# A minibinder against the tube protein Hcp

The target was Hcp, a type VI secretion system tube protein from Acidobacteriota: MAKPSVTTVTIDGNKFNAFAVNVALSTVSEVAGMPMMGSLSCNIQVSVDMHDNTNMPFSTLKTLFDLANVVTREKIKDIKVEFWQDDSQQDALCTYAFKGWISHWNTGSGDGANHTLTMSLQPTLDTKNYVDLRMSN

The starting point was this 69-residue minibinder: SESEAEAFARAFLEALRKNPKELVKLFKRYFGDNLQSIELDDGRLSVSFSADAESFRRFFKALLKLARQ

Structure prediction before any mutation:
């Protein structure tokens, strides 16, 4: 079965395709109850079929798992998330680029026979260098 | 010059400051059943949604317009 239009994720040069992306945005209220520039936080969760070797090669999966187990600041890597118009991956509608880390790694059985990997990608907070977002068109 | 990520963050925060209920409506309009949670409490907004390229792009354009009002 063809997957829906997918998102390509690159973490420290390791590239894979996710079948789902969930974005969590939140703000922190200041004393006056008004948000300020730089108070927006973002967490990106990507879902991958662990048995889909085309979209998540086993060597890539192994490398990413090792990265997820690093507990120091060496964990912070260049991350890119590309949202495509279609499966041809020729024109990205939106590209998210940031420095961040894999903050969560969760596996579980879906309704099918395959295991789903969900990774949370946490950008580093930097008032001078927010997540770089590019939109085509 | 401002990056698109900075523009998104600025527009999000400006819309939240000026028209928080309209921002909530905007999320509901553009994400619909893909909106997994949205909570607005005393100026704090938390939102989670399943993104696809088209919905996010359309939302971003609408967000920029809302922030300018």
């Amino acid at each position: 079965m063809a997957k829906p239009s997918v998102t390509t994720v690159t973490i420290d040069g390791n590239k894979f395709n996710a079948f789902a992306v969930n974005v969590a945005l939140s703000t922190v209220s200041e004393v006056a109850g008004m948000p300020m520039m730089g108070s927006l936080s973002c967490n990106i969760q990507v879902s991958v079929d662990m048995h889909d070797n085309t979209n998540m090669p086993f060597s890539t999966l192994k490398t990413l798992f090792d990265l997820a187990n690093v507990v120091t600041r060496e964990k912070i890597k260049d991350i890119k998330v590309e949202f495509w118009q279609d499966d041809s991956q020729q024109d990205a509608l939106c590209t998210y680029a940031f420095k961040g880390w894999i903050s969560h790694w969760n596996t579980g059985s879906g309704d099918g026979a395959n295991h789903t990997l969900t990774m949370s990608l946490q950008p580093t907070l930097d008032t001078k260098n927010y997540v770089d977002l590019r939109m085509s068109n | 010059s401002e990056s698109e990520a900075e523009a998104f963050a600025r527009a999000f925060l400006e819309a939240l400051r000026k028209n928080p209920k309209e921002l909530v409506k905007l999320f509901k309009r553009y994400f619909g059943d893909n909106l997994q949670s949205i909570e607005l409490d005393d100026g704090r907004l938390s939102v989670s949604f399943s993104a696809d390229a088209e919905s996010f792009r359309r939302f971003f354009k609408a967000l920029l317009k809302l922030a300018r009002q």

At the site, the binder's second strand paired with the target strand running from Val21 to Thr27. Its first helix lay against the target's Leu25, Met37, Leu40 and Leu133, and its third reached the target's Phe83, Leu93 and Met135. All structures and binding effects here were predicted, so experiments might tell a different story.

## The loop after the strand and the third helix

In the first trial, Arg10→Lys + Gly43→Ser + Ala51→Glu weakened the predicted association relative to the starting design. The variant could not be placed reliably on the target. Binder Ala51 had rested against target Phe83, a plausibly poor neighbour for a charge, but any of the mutations could have been responsible.

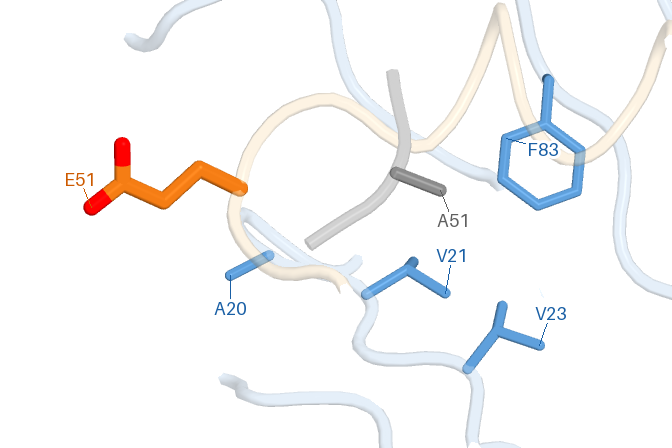
Ala51→Glu, overlaid on the earlier pose, with the old side chain gray, the new one orange and target Ala20, Val21, Val23 and Phe83 blue. Only one of the repeated predictions is pictured each time, with dashes for its possible hydrogen bonds; the text counts only contacts that most of the models share.

Next to the starting design, the Ala51→Phe variant was predicted to bind far better, and it became the best design so far. The loop residue kept its backbone hydrogen bond to target Val21, while its ring now packed against Val21, Val23, Phe83, Cys94 and Tyr96. It apparently filled a hydrophobic pocket that alanine had left mostly empty. Binder Arg57 also gained a hydrogen bond to the backbone of target Ser136.

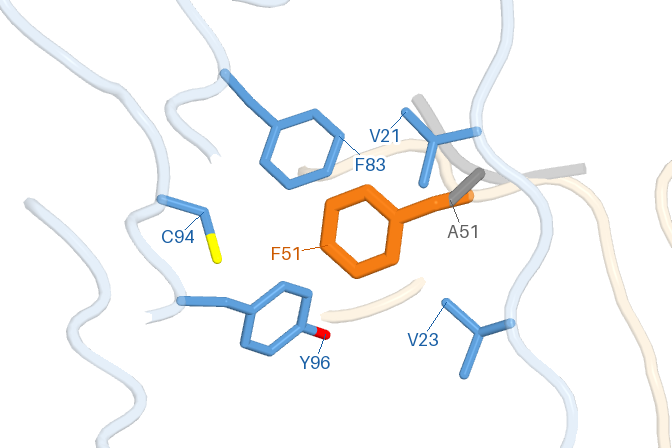
Ala51→Phe with target Val21, Val23, Phe83, Cys94 and Tyr96.

The Phe56→Asn variant was modelled to engage the target far less strongly than the best design so far. From the third helix, phenylalanine had covered target Leu133 and Met135. Asparagine only grazed Tyr96 and Met135, and binder Arg57 lost its new hydrogen bond. A small polar group seemed a poor cover for this greasy surface.

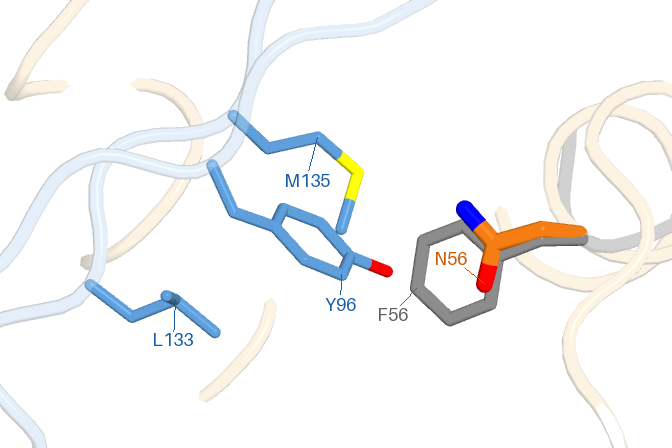
Phe56→Asn with target Tyr96, Leu133 and Met135.

## The first helix, the paired strand and its loop

With Ala9→Ile + Phe12→Gln, the binder likely ranked far below the best design so far, and no dependable pose emerged. Both positions had faced target Leu40, binder Phe12 closely and Ala9 only lightly. Losing the ring was a plausible cause, though the isoleucine may have contributed.

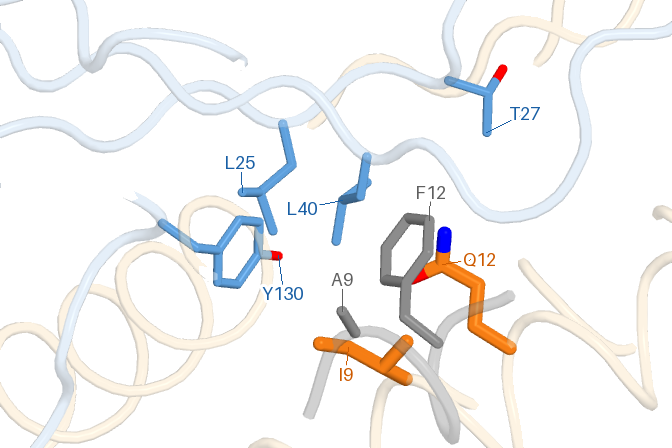
Ala9→Ile + Phe12→Gln, overlaid on the earlier pose, with target Leu25, Thr27, Leu40 and Tyr130.

Relative to the best design so far, Glu4→Asp + Phe51→Tyr weakened the computed association. The shorter aspartate still reached target Leu133 but no longer Met135. Tyrosine kept most of the pocket contacts but lost target Cys94, perhaps because its hydroxyl fitted poorly. Either loss could have mattered.

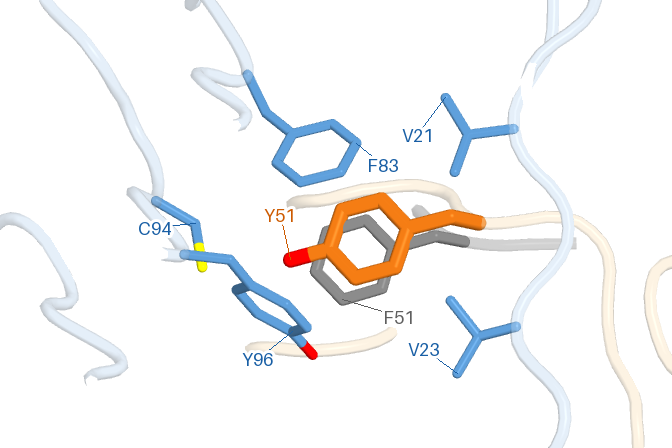
Phe51→Tyr with target Val21, Val23, Phe83, Cys94 and Tyr96.

The Phe27→Met + Phe49→His + Arg57→Glu variant was predicted to bind far worse, and its position on the target was uncertain. Binder Phe27, in the second helix, had only brushed target Leu25, while Phe49 had rested on target Val23 and Leu25, and Arg57 on Met135. Removing two phenylalanines and reversing a charge together left the cause unresolved.

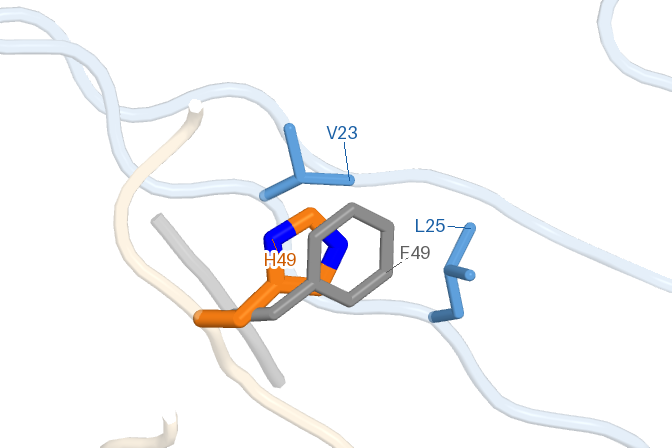
Phe49→His with target Val23 and Leu25.

The Gln36→Asp + Leu45→Met variant was expected to engage the target about as strongly as the best design so far, and was not kept. Aspartate, on the first strand, added a hydrogen bond to target Asn22 without evident benefit. Methionine preserved the hydrogen bonds to target Thr27, which used the binder's backbone.

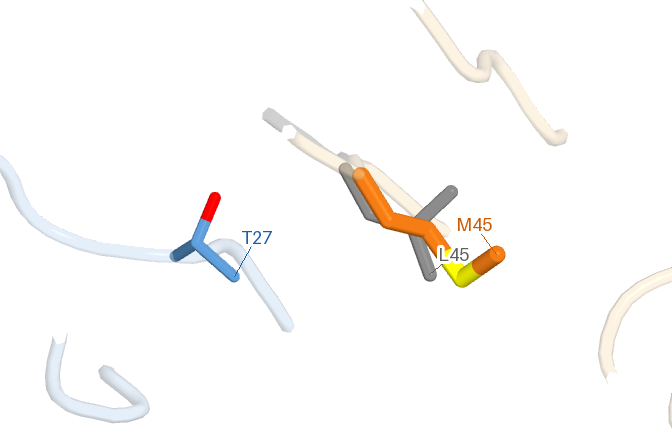
Leu45→Met with target Thr27.

With Leu16→Val + Ser46→Ala + Phe51→Ile, the binder likely fell below the best design so far. Valine still met target Thr27, and position 46 remained marginal. Isoleucine, however, missed target Cys94 and Tyr96, suggesting that it underfilled the pocket. Binder Phe8 also lost target Leu40, so the pocket was not the only suspect.

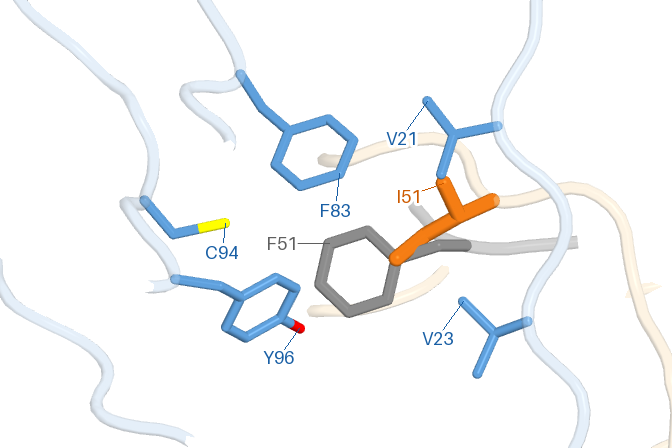
Phe51→Ile with target Val21, Val23, Phe83, Cys94 and Tyr96.

Phe12→Leu + Val47→Leu greatly weakened the predicted association. The new side chains kept their partners, target Leu40 and Leu25 respectively, and the strand pairing held, though binder Phe8 again lost Leu40. Those contacts hardly explained so large a drop, but shape may have mattered as well as hydrophobicity.

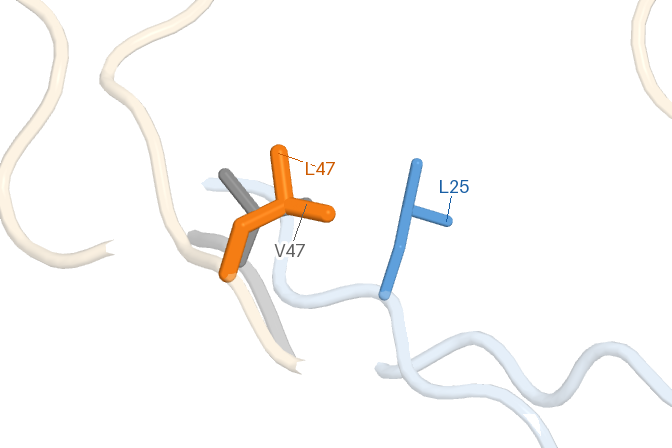
Val47→Leu with target Leu25.

Next to the best design so far, the Ala7→Ile + Leu13→Pro + Ser48→Glu variant bound far worse in the prediction. Position 7 stayed clear of the target, and position 48 still lay against target Ala24. Binder Leu13 had touched target Gly38 and Ser39, and proline lost both. Lacking a backbone amide hydrogen, it may also have distorted the first helix.

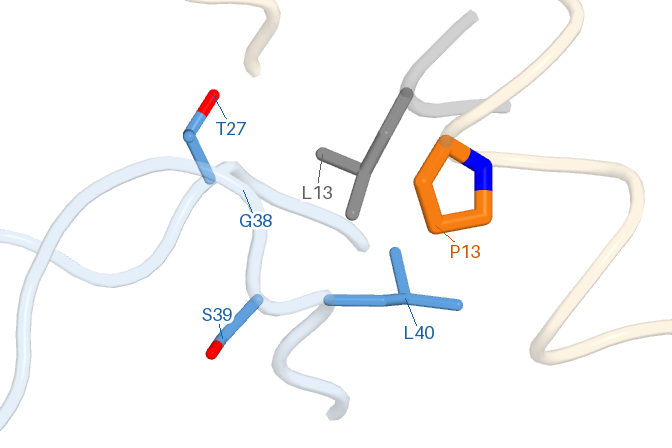
Leu13→Pro with target Thr27, Gly38, Ser39 and Leu40.

On its own, Phe49→His gave a variant modelled to engage the target less strongly than the best design so far. Histidine kept the backbone pairing and packing with target Val23 but lost Leu25. A smaller, more polar ring apparently suited this hydrophobic face less well. The drop was milder than in the earlier triple mutant, suggesting that the other mutations there had added to the cost.

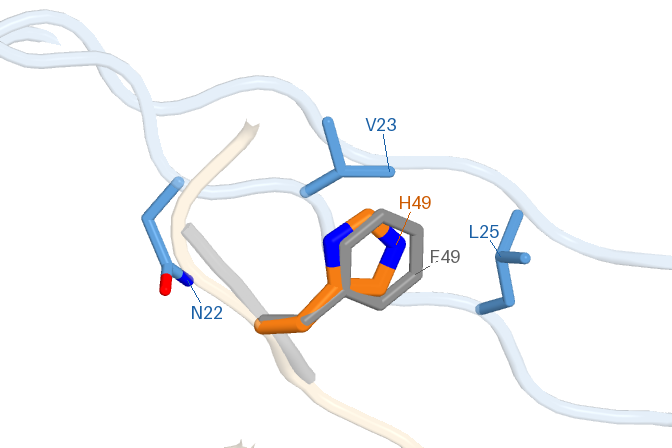
Phe49→His with target Asn22, Val23 and Leu25.

## The helix faces and the strand surface

With Glu4→Met + Ser50→Gln, the binder likely ranked above the best design so far, and both mutations were carried forward. Methionine packed on target Arg134 as well as Leu133 and Met135, plausibly a better match than an acid for this largely nonpolar patch. Glutamine gave up serine's hydrogen bond to target Asn22 and made only glancing contacts. That pointed toward methionine, although neither was tested alone.

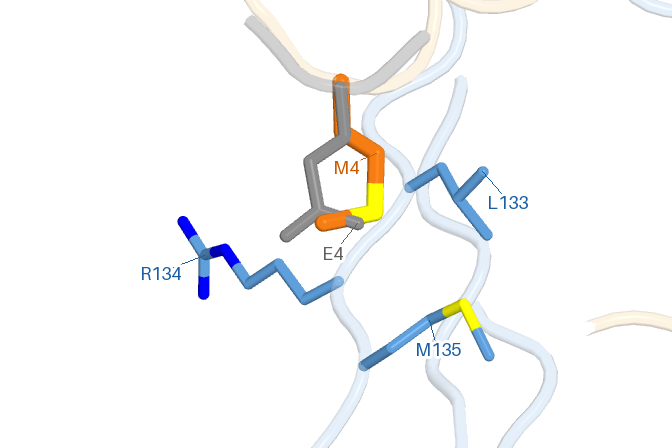
Glu4→Met with target Leu133, Arg134 and Met135.

Ala5→Ile + Phe12→Asp + Leu45→Tyr sharply weakened the computed association, leaving no trustworthy pose. Binder Ala5 had skimmed target Val131 and Leu133, and Leu45 had paired with Thr27. Aspartate put a charge where a ring had met target Leu40. Every variant lacking Phe12 had fared much worse, but each carried other mutations too.

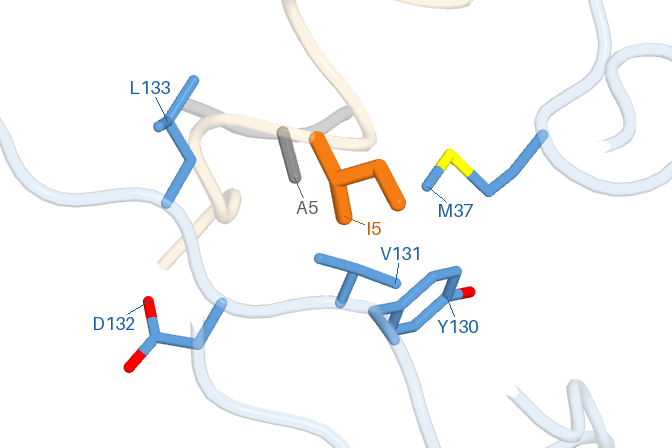
Ala5→Ile, overlaid on the earlier pose, with target Met37, Tyr130, Val131, Asp132 and Leu133.

The Ala9→Glu + Glu54→Arg + Arg57→Lys variant was predicted to bind better, and became the best design so far. Where alanine had only brushed the target, glutamate packed on Met37 and Leu40 and hydrogen-bonded to the backbone of Ser39 and Leu40. Carboxylates are good partners for exposed backbone amides, which may explain the fit. Lysine stayed on target Met135 and restored the bond to Ser136, absent from the preceding best design. Binder Phe60 gained contact with Met135, while position 54 remained off the interface. No single mutation could take the credit.

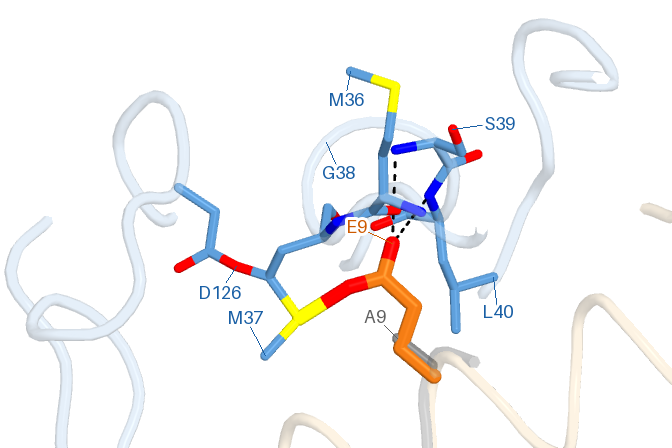
Ala9→Glu with target Met36, Met37, Gly38, Ser39, Leu40 and Asp126.

The Glu22→Arg + Ser48→Glu variant was expected to engage the target about as strongly as the best design so far, and was set aside. Binder position 22 made no lasting contact, position 48 stayed on target Ala24, and binder Gln36 lost a hydrogen bond to target Asn22. This tolerance of Glu48 made proline the likelier culprit in the earlier trial containing both.

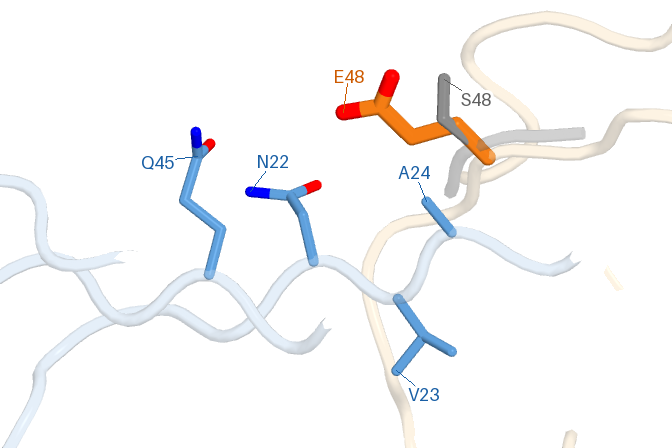
Ser48→Glu with target Asn22, Val23, Ala24 and Gln45.

With Glu6→Gln + Leu45→Phe, the binder likely ranked alongside the best design so far, which stayed in place. Glutamine settled more closely against target Met37 without a clear gain. Phenylalanine, like methionine before it, kept the backbone bonds to target Thr27.

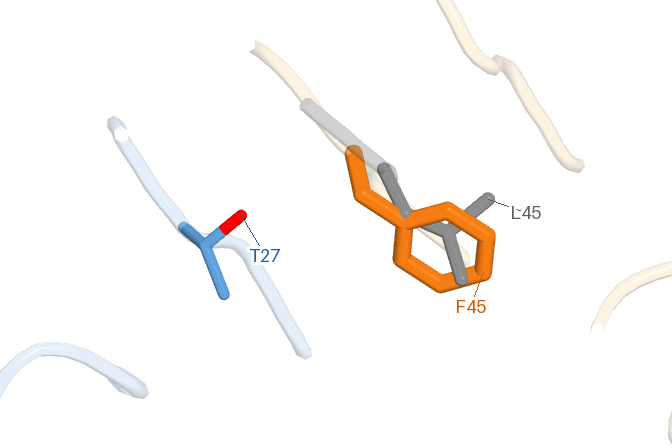
Leu45→Phe with target Thr27.

## The whole interface

The best design overall carried Glu4→Met + Ala9→Glu + Ser50→Gln + Ala51→Phe + Glu54→Arg + Arg57→Lys: SESMAEAFERAFLEALRKNPKELVKLFKRYFGDNLQSIELDDGRLSVSFQFDARSFKRFFKALLKLARQ

It was predicted to bind far better than the start, with a confidently modelled interface.

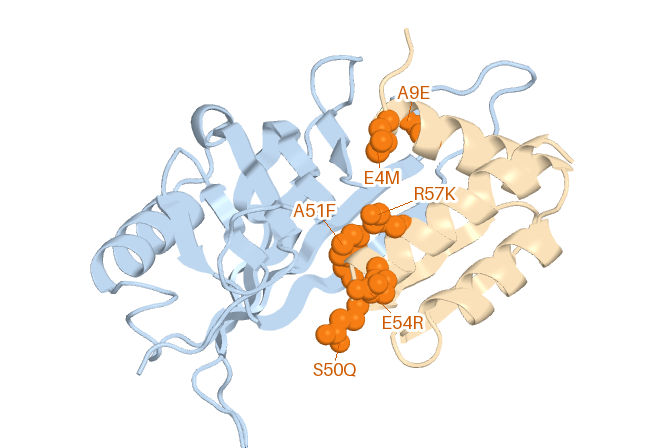
The final complex, with the target pale blue, the binder pale orange and the side chains that differ from the start as orange spheres.

The predictions favored a binder strand paired with target Val21 to Thr27 and surrounded by well-fitted hydrophobic side chains. The clearest preferences were for phenylalanine at binder position 51, by target Val21, Val23 and Phe83; at 49, over Val23 and Leu25; and at 56, on Met135. Combined mutations also supported keeping binder Phe12 on target Leu40 and Val47 on Leu25, and adding Met4 by Leu133 and Met135, Glu9 by the Ser39 and Leu40 backbone, and Lys57 by Ser136.

Binder positions 45 and 48 tolerated some variety. The predictions disfavored polar replacements for the interface phenylalanines and, less certainly, leucine at 12 or 47, isoleucine or tyrosine at 51, and proline within the first helix.